# Substitutions in a minibinder against a VOC family protein

The target is a VOC family protein from a Dehalococcoidia bacterium.

Target sequence: MIVFEDIYHVGIIVPDIEAAMRELGSRFGVGWRDPSTANVLVRDHMGERMLSPRVTFCDQSTPIALELIEALPDTVWQCGEGSQLHHFGLYVDSVEEAIGDLGAGMTLEMAGLDRDGMLAGFCYVNDAVGVRMELVERGGLPPLKD

Starting binder sequence: MVLTLKEMYKSLSEENQKEFEKAYDEYKDGEIDAIDFYYLQQYYYDLVKGDDDDAVFLFYGPI

All structures and binding effects described here come from computation, not measurement.

## I35M/F57N/G61T

Once I35M/F57N/G61T is introduced, the binder is predicted to bind more weakly than its parent, the best design so far. In helix 3, M35 keeps isoleucine's contacts with target Y8 and F57 and adds A65. Binder N57 gains a hydrogen bond to target N39, and T61 meets target A38. Elsewhere, binder Y39 loses its hydrogen bond to the target F57 backbone, and binder K28 leaves target L141. These losses may outweigh the gains, but no single substitution can be blamed.

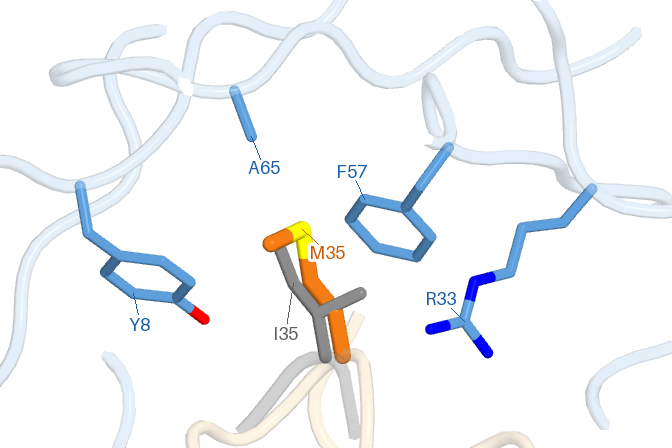
Binder I35M near target Y8, R33, F57 and A65, with the old side chain gray, the new one orange and target residues blue. Each close-up shows one of several predicted models, with close polar atoms joined by dashes; the text counts only contacts that most of the models share.

## D33V

The D33V variant should bind about as well as the parent. Aspartate and valine both only graze target Y91 from this binder loop, suggesting that the charge contributes little. The parent stays.

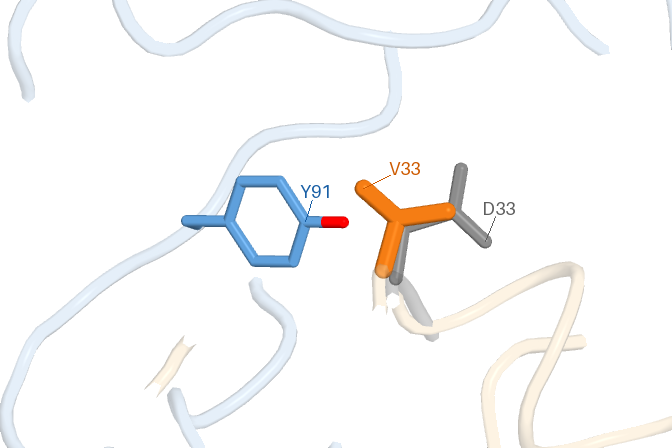
Binder D33V beside target Y91.

## F59V

F59V probably leaves the binder holding the target more tightly. In the binder's C-terminal loop, valine keeps the backbone hydrogen bond with target N39 and the contact with A38, giving up phenylalanine's packing against N39. Binder Q42 gains a hydrogen bond to the target T37 backbone. Perhaps the smaller side chain lets the neighbouring residues settle against this stretch of target. F59V is carried forward.

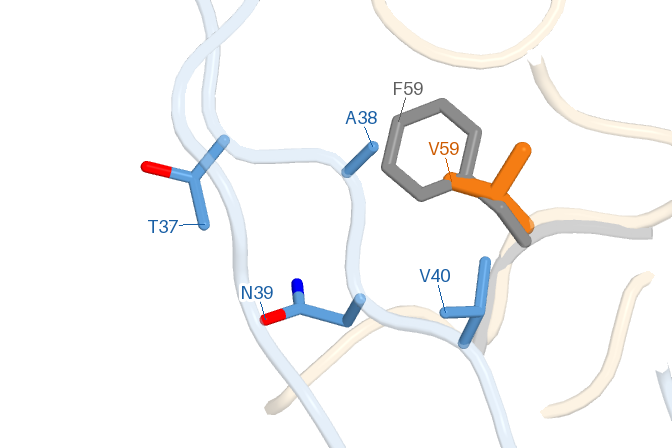
Binder F59V with target T37, A38, N39 and V40.

## V2I/Y38F/L58E

The V2I/Y38F/L58E variant's predicted affinity decreases. In strand 1, I2 still touches target M50 but loses the backbone hydrogen bond to R115. In helix 3, F38 replaces tyrosine's hydrogen bond to target S36 with packing. In the C-terminal loop, E58 abandons leucine's hydrophobic contacts with target V40, L41 and M50 and bonds to the R115 backbone. That trade may be costly, although it is not isolated here.

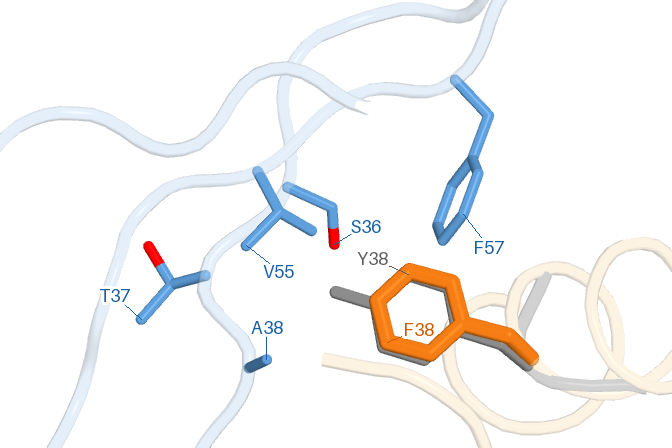
Binder Y38F with target S36, T37, A38, V55 and F57.

## V2I/F57L/L58E

As a variant of the same parent, V2I/F57L/L58E is predicted to be a much weaker binder. Binder E58 again leaves the hydrophobic patch, now lying against the acidic target D114, and I2 again loses its bond to R115. Binder L57 pairs with the target N39 backbone, while V59 loses that pairing and its contact with A38. This rearrangement may explain the large drop.

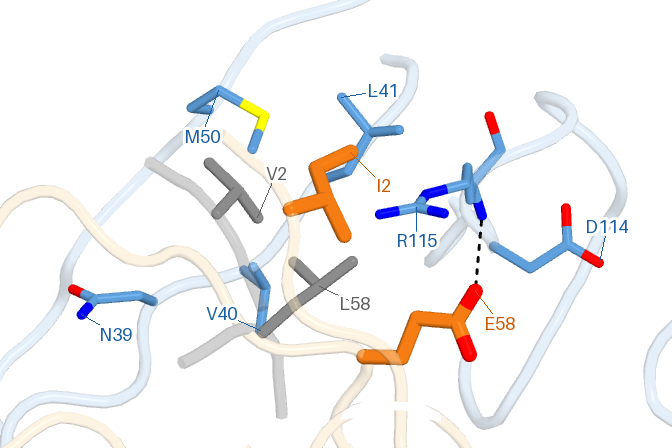
Binder L58E and V2I with target N39, V40, L41, M50, D114 and R115.

## K10L/Y27Q/Y38M

With K10L/Y27Q/Y38M, the binder is expected to bind far more weakly. No reliable bound structure emerges, so only the old contacts can be examined. Binder K10 forms a salt bridge with target D146, Y27 rests against target G139 and L141, and Y38 engages target S36, A38 and V55. Removing a charge and two aromatic rings disturbs all three helices' contacts at once, which may be too much.

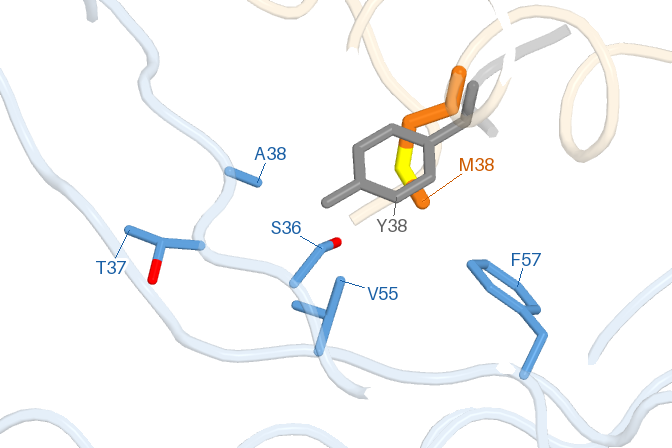
Binder Y38M with target S36, T37, A38, V55 and F57.

## L58E

The L58E variant should bind less tightly than the parent. This isolates the substitution: leucine's packing against target V40, L41 and M50 disappears, and the carboxylate sits close to the like charge of target D114. Binder F57 also loses its backbone bond to target N39. In this setting, glutamate apparently sacrifices hydrophobic contact without finding a compensating positive charge.

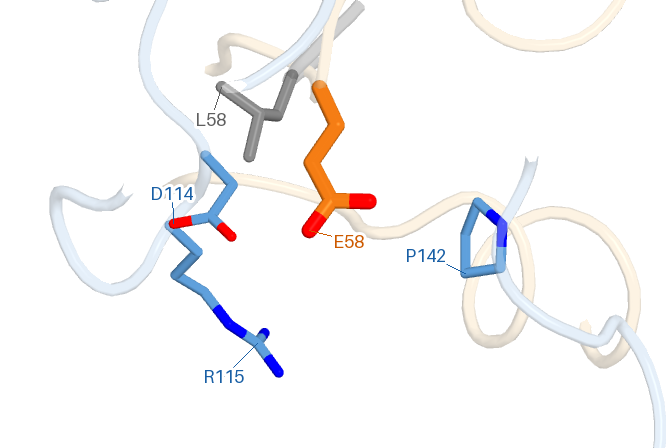
Binder L58E with target D114, R115 and P142, the old binder laid onto the new pose.

## V2A/Y24D/F37P

V2A/Y24D/F37P probably leaves the binder much less able to hold the target, and its placement cannot be modelled with confidence. In the parent, V2 touches target M50, Y24 lies against target L141 and L144, and F37 also meets L141. Alanine offers less surface, aspartate brings charge to a greasy site, and proline can disrupt helix 3. Any of these could contribute.

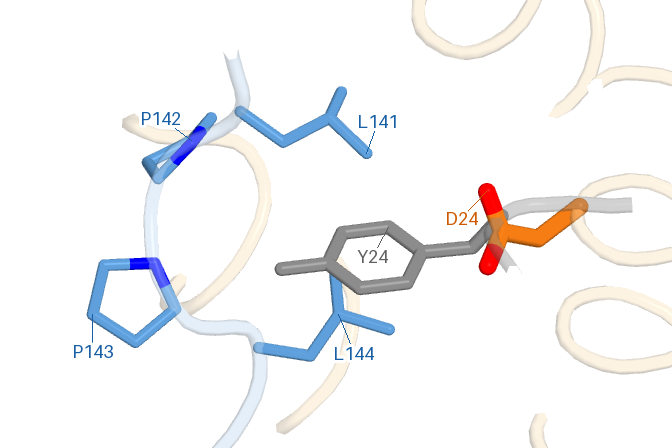
Binder Y24D with target L141, P142, P143 and L144, the variant laid onto the earlier design's pose.

## D33S

The D33S variant's computed affinity is roughly maintained. Serine, like aspartate and valine, only brushes target Y91, so this loop position seems indifferent to the chemistries tried. The parent is kept.

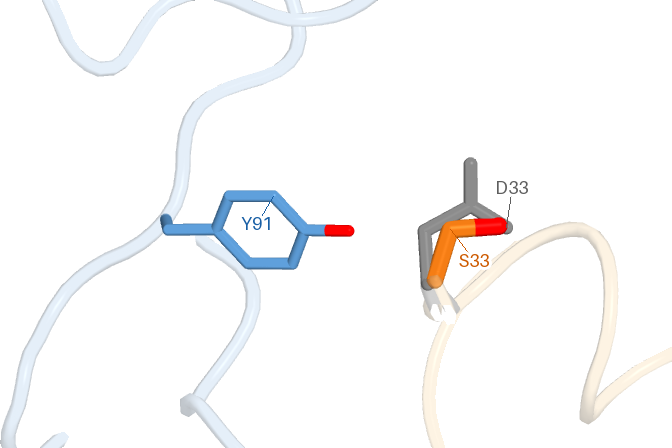
Binder D33S beside target Y91.

## Y38F/Y45S/F57L

Y38F/Y45S/F57L is predicted to be a stronger binder than its parent. Binder F38 sits against target S36, A38 and V55. With the tyrosine hydroxyl gone, binder Q42 hydrogen-bonds to S36, and binder K28 gains a bond to the target G139 backbone. Neither residue at binder position 45 touches the target consistently, and L57 only skims N39.

Y38F and F57L each appeared earlier in a variant predicted to be weaker, but always alongside V2I and L58E. A group's outcome is therefore a poor guide to each member. All three substitutions are carried forward, with the credit unassigned.

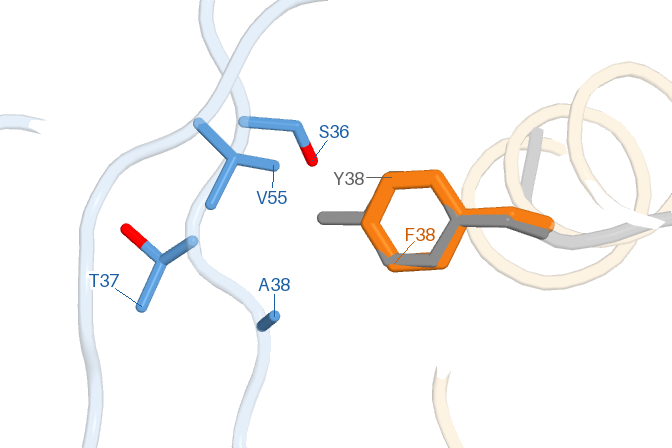
Binder Y38F with target S36, T37, A38 and V55.

## L5M/K6R/Y24F

Once L5M/K6R/Y24F is introduced, the modelled binding weakens. All three positions face the target's C-terminal tail. In helix 1, M5 loses target L144, while R6 keeps the salt bridge with D146 but loses contact with K145. In helix 2, F24 retains target L141 and L144 but cannot hydrogen-bond to the P142 backbone. A looser hold on the tail is plausible, though these contacts do not identify the cause.

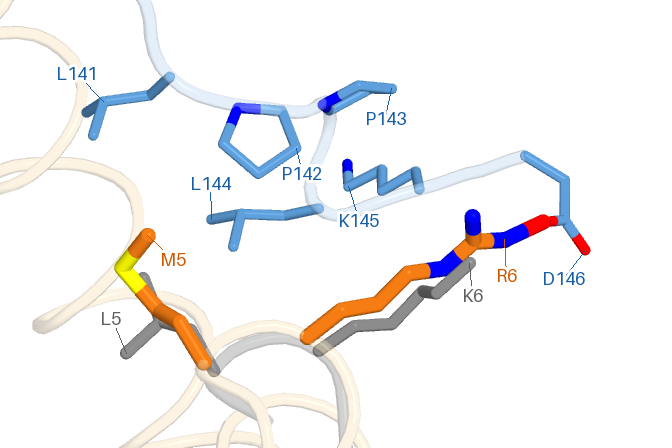
Binder K6R and L5M with target L141, P142, P143, L144, K145 and D146.

## L3Y/K6D/V59I

The L3Y/K6D/V59I variant should bind about as tightly as the parent. Binder position 3 remains marginal to target R115. Binder D6 turns the salt bridge with target D146 into a meeting of like charges, while I59 keeps valine's contacts and adds target V40. Either a gain offsets a loss, or that salt bridge matters little. None of these is retained.

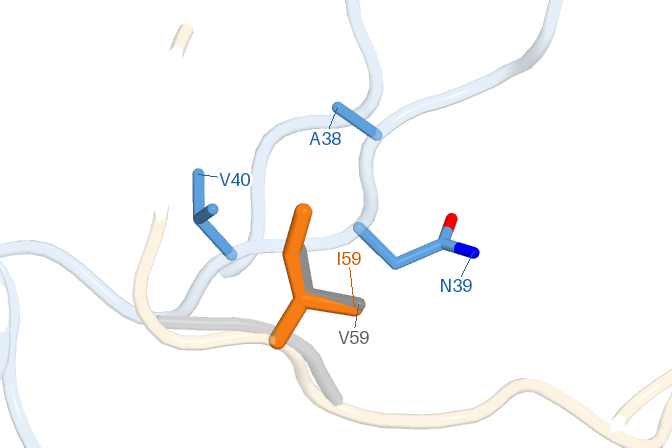
Binder V59I with target A38, N39 and V40.

## Q41S/V56E/L58E

Q41S/V56E/L58E probably leaves the binder gripping the target more tightly. Binder position 41 has no lasting target contact before or after. In strand 2, E56 hydrogen-bonds to target N39, which valine merely touched. Binder E58 again gives up the hydrophobic patch, but now forms a salt bridge with target R115, which loses its bridge to binder E7.

Finding a positive partner may be what makes glutamate acceptable here. Both the parent and the accompanying substitutions differ from the earlier L58E variants, so the cause of the switch is unresolved. This variant becomes the parent.

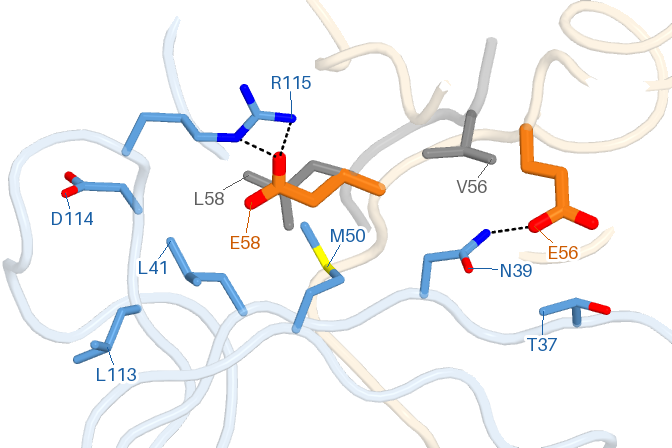
Binder L58E and V56E with target T37, N39, L41, M50, L113, D114 and R115.

## D33S on the updated parent

The D33S variant's predicted affinity is again about unchanged. Serine stays at the fringe of target Y91, and no other contacts shift. It is not adopted.

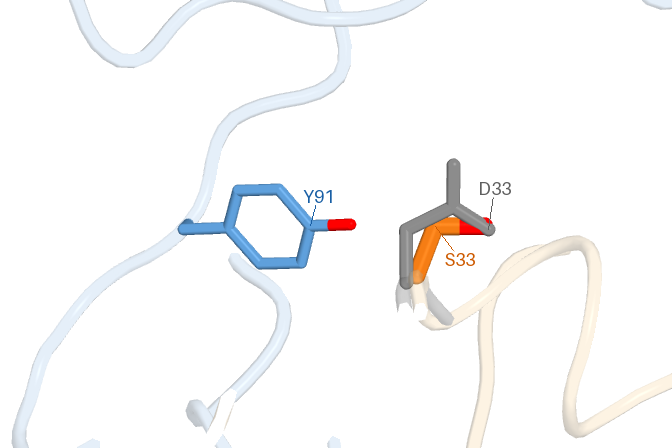
Binder D33S beside target Y91.

## V2I/Y24V/I32L

V2I/Y24V/I32L is expected to be about as effective a binder as its parent. Binder I2 preserves valine's contacts with target N39, M50 and R115, and loop position 32 stays off the interface. Binder V24 keeps target L141 and L144 but loses the bond to P142. That hydrogen bond thus appears dispensable here, which cautions against blaming its loss for the L5M/K6R/Y24F result. The parent stays.

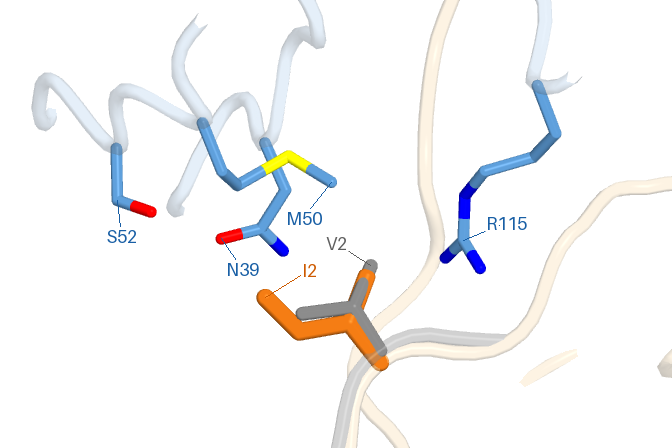
Binder V2I with target N39, M50, S52 and R115.

## V2I/Y24V/D33S

With V2I/Y24V/D33S, predicted binding becomes neither tighter nor weaker. Binder I2 again matches valine's contacts, and S33 hardly reaches target Y91. Binder V24 now keeps only target L141, suggesting that a small hydrophobic residue can suffice in this context. The parent is unchanged.

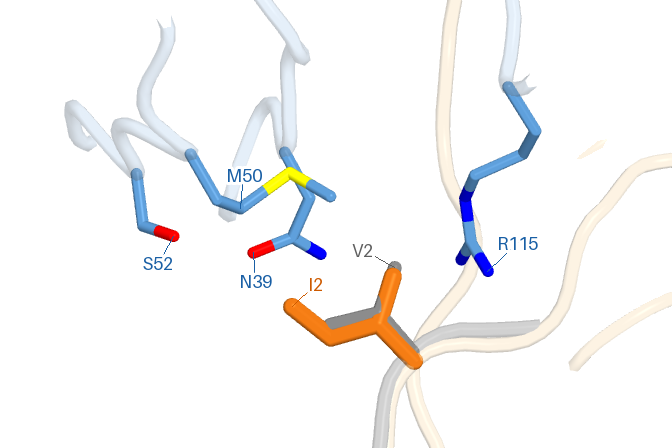
Binder V2I with target N39, M50, S52 and R115.

## The final design

The best design carries Y38F/Q41S/Y45S/V56E/F57L/L58E/F59V. It is predicted to bind far better than the starting binder, with a confidently modelled interface.

Final binder sequence: MVLTLKEMYKSLSEENQKEFEKAYDEYKDGEIDAIDFFYLSQYYSDLVKGDDDDAELEVYGPI

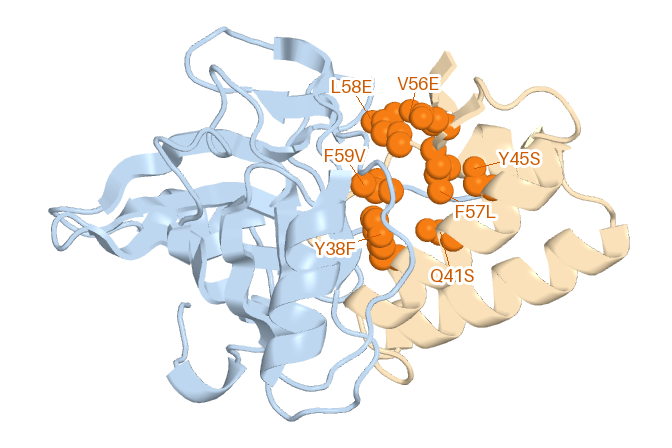
The final complex, with the target pale blue, the binder pale orange and side chains that differ from the start as orange spheres.

## What the predictions favor against this target

The predictions favor hydrophobic cover for the target's tail. Binder L5, Y9, F20, Y24, Y27 and F37 gather around target L141 and L144, while binder K6, K10 and E21 pair with target D146 and K145. Valine is tolerated at binder position 24, and the K6 salt bridge may be expendable.

Helix 3 carries another part of the interface, with hydrophobic I35 against target Y8 and F57, acidic D36 at target R33, and aromatic F38 and Y39 against target A38, V55 and F57. At the binder's C-terminus, I63 nestles among target V40, W77 and F122, although it was never varied.

The clearest single preference is for valine over phenylalanine at binder position 59, keeping the backbone pairing with target N39. Nearby, the best design uses E56 to bond to target N39 and E58 to pair with target R115. Binder position 2 accepts valine or isoleucine against target M50, and position 33 tolerates acidic, polar and hydrophobic residues.

The predictions disfavor glutamate at binder position 58 when it lacks the R115 salt bridge, particularly beside target D114. They also disfavor stripping several aromatic contacts at once, as in the variants that combine this with a lost lysine or with an aspartate and a helix proline facing target L141.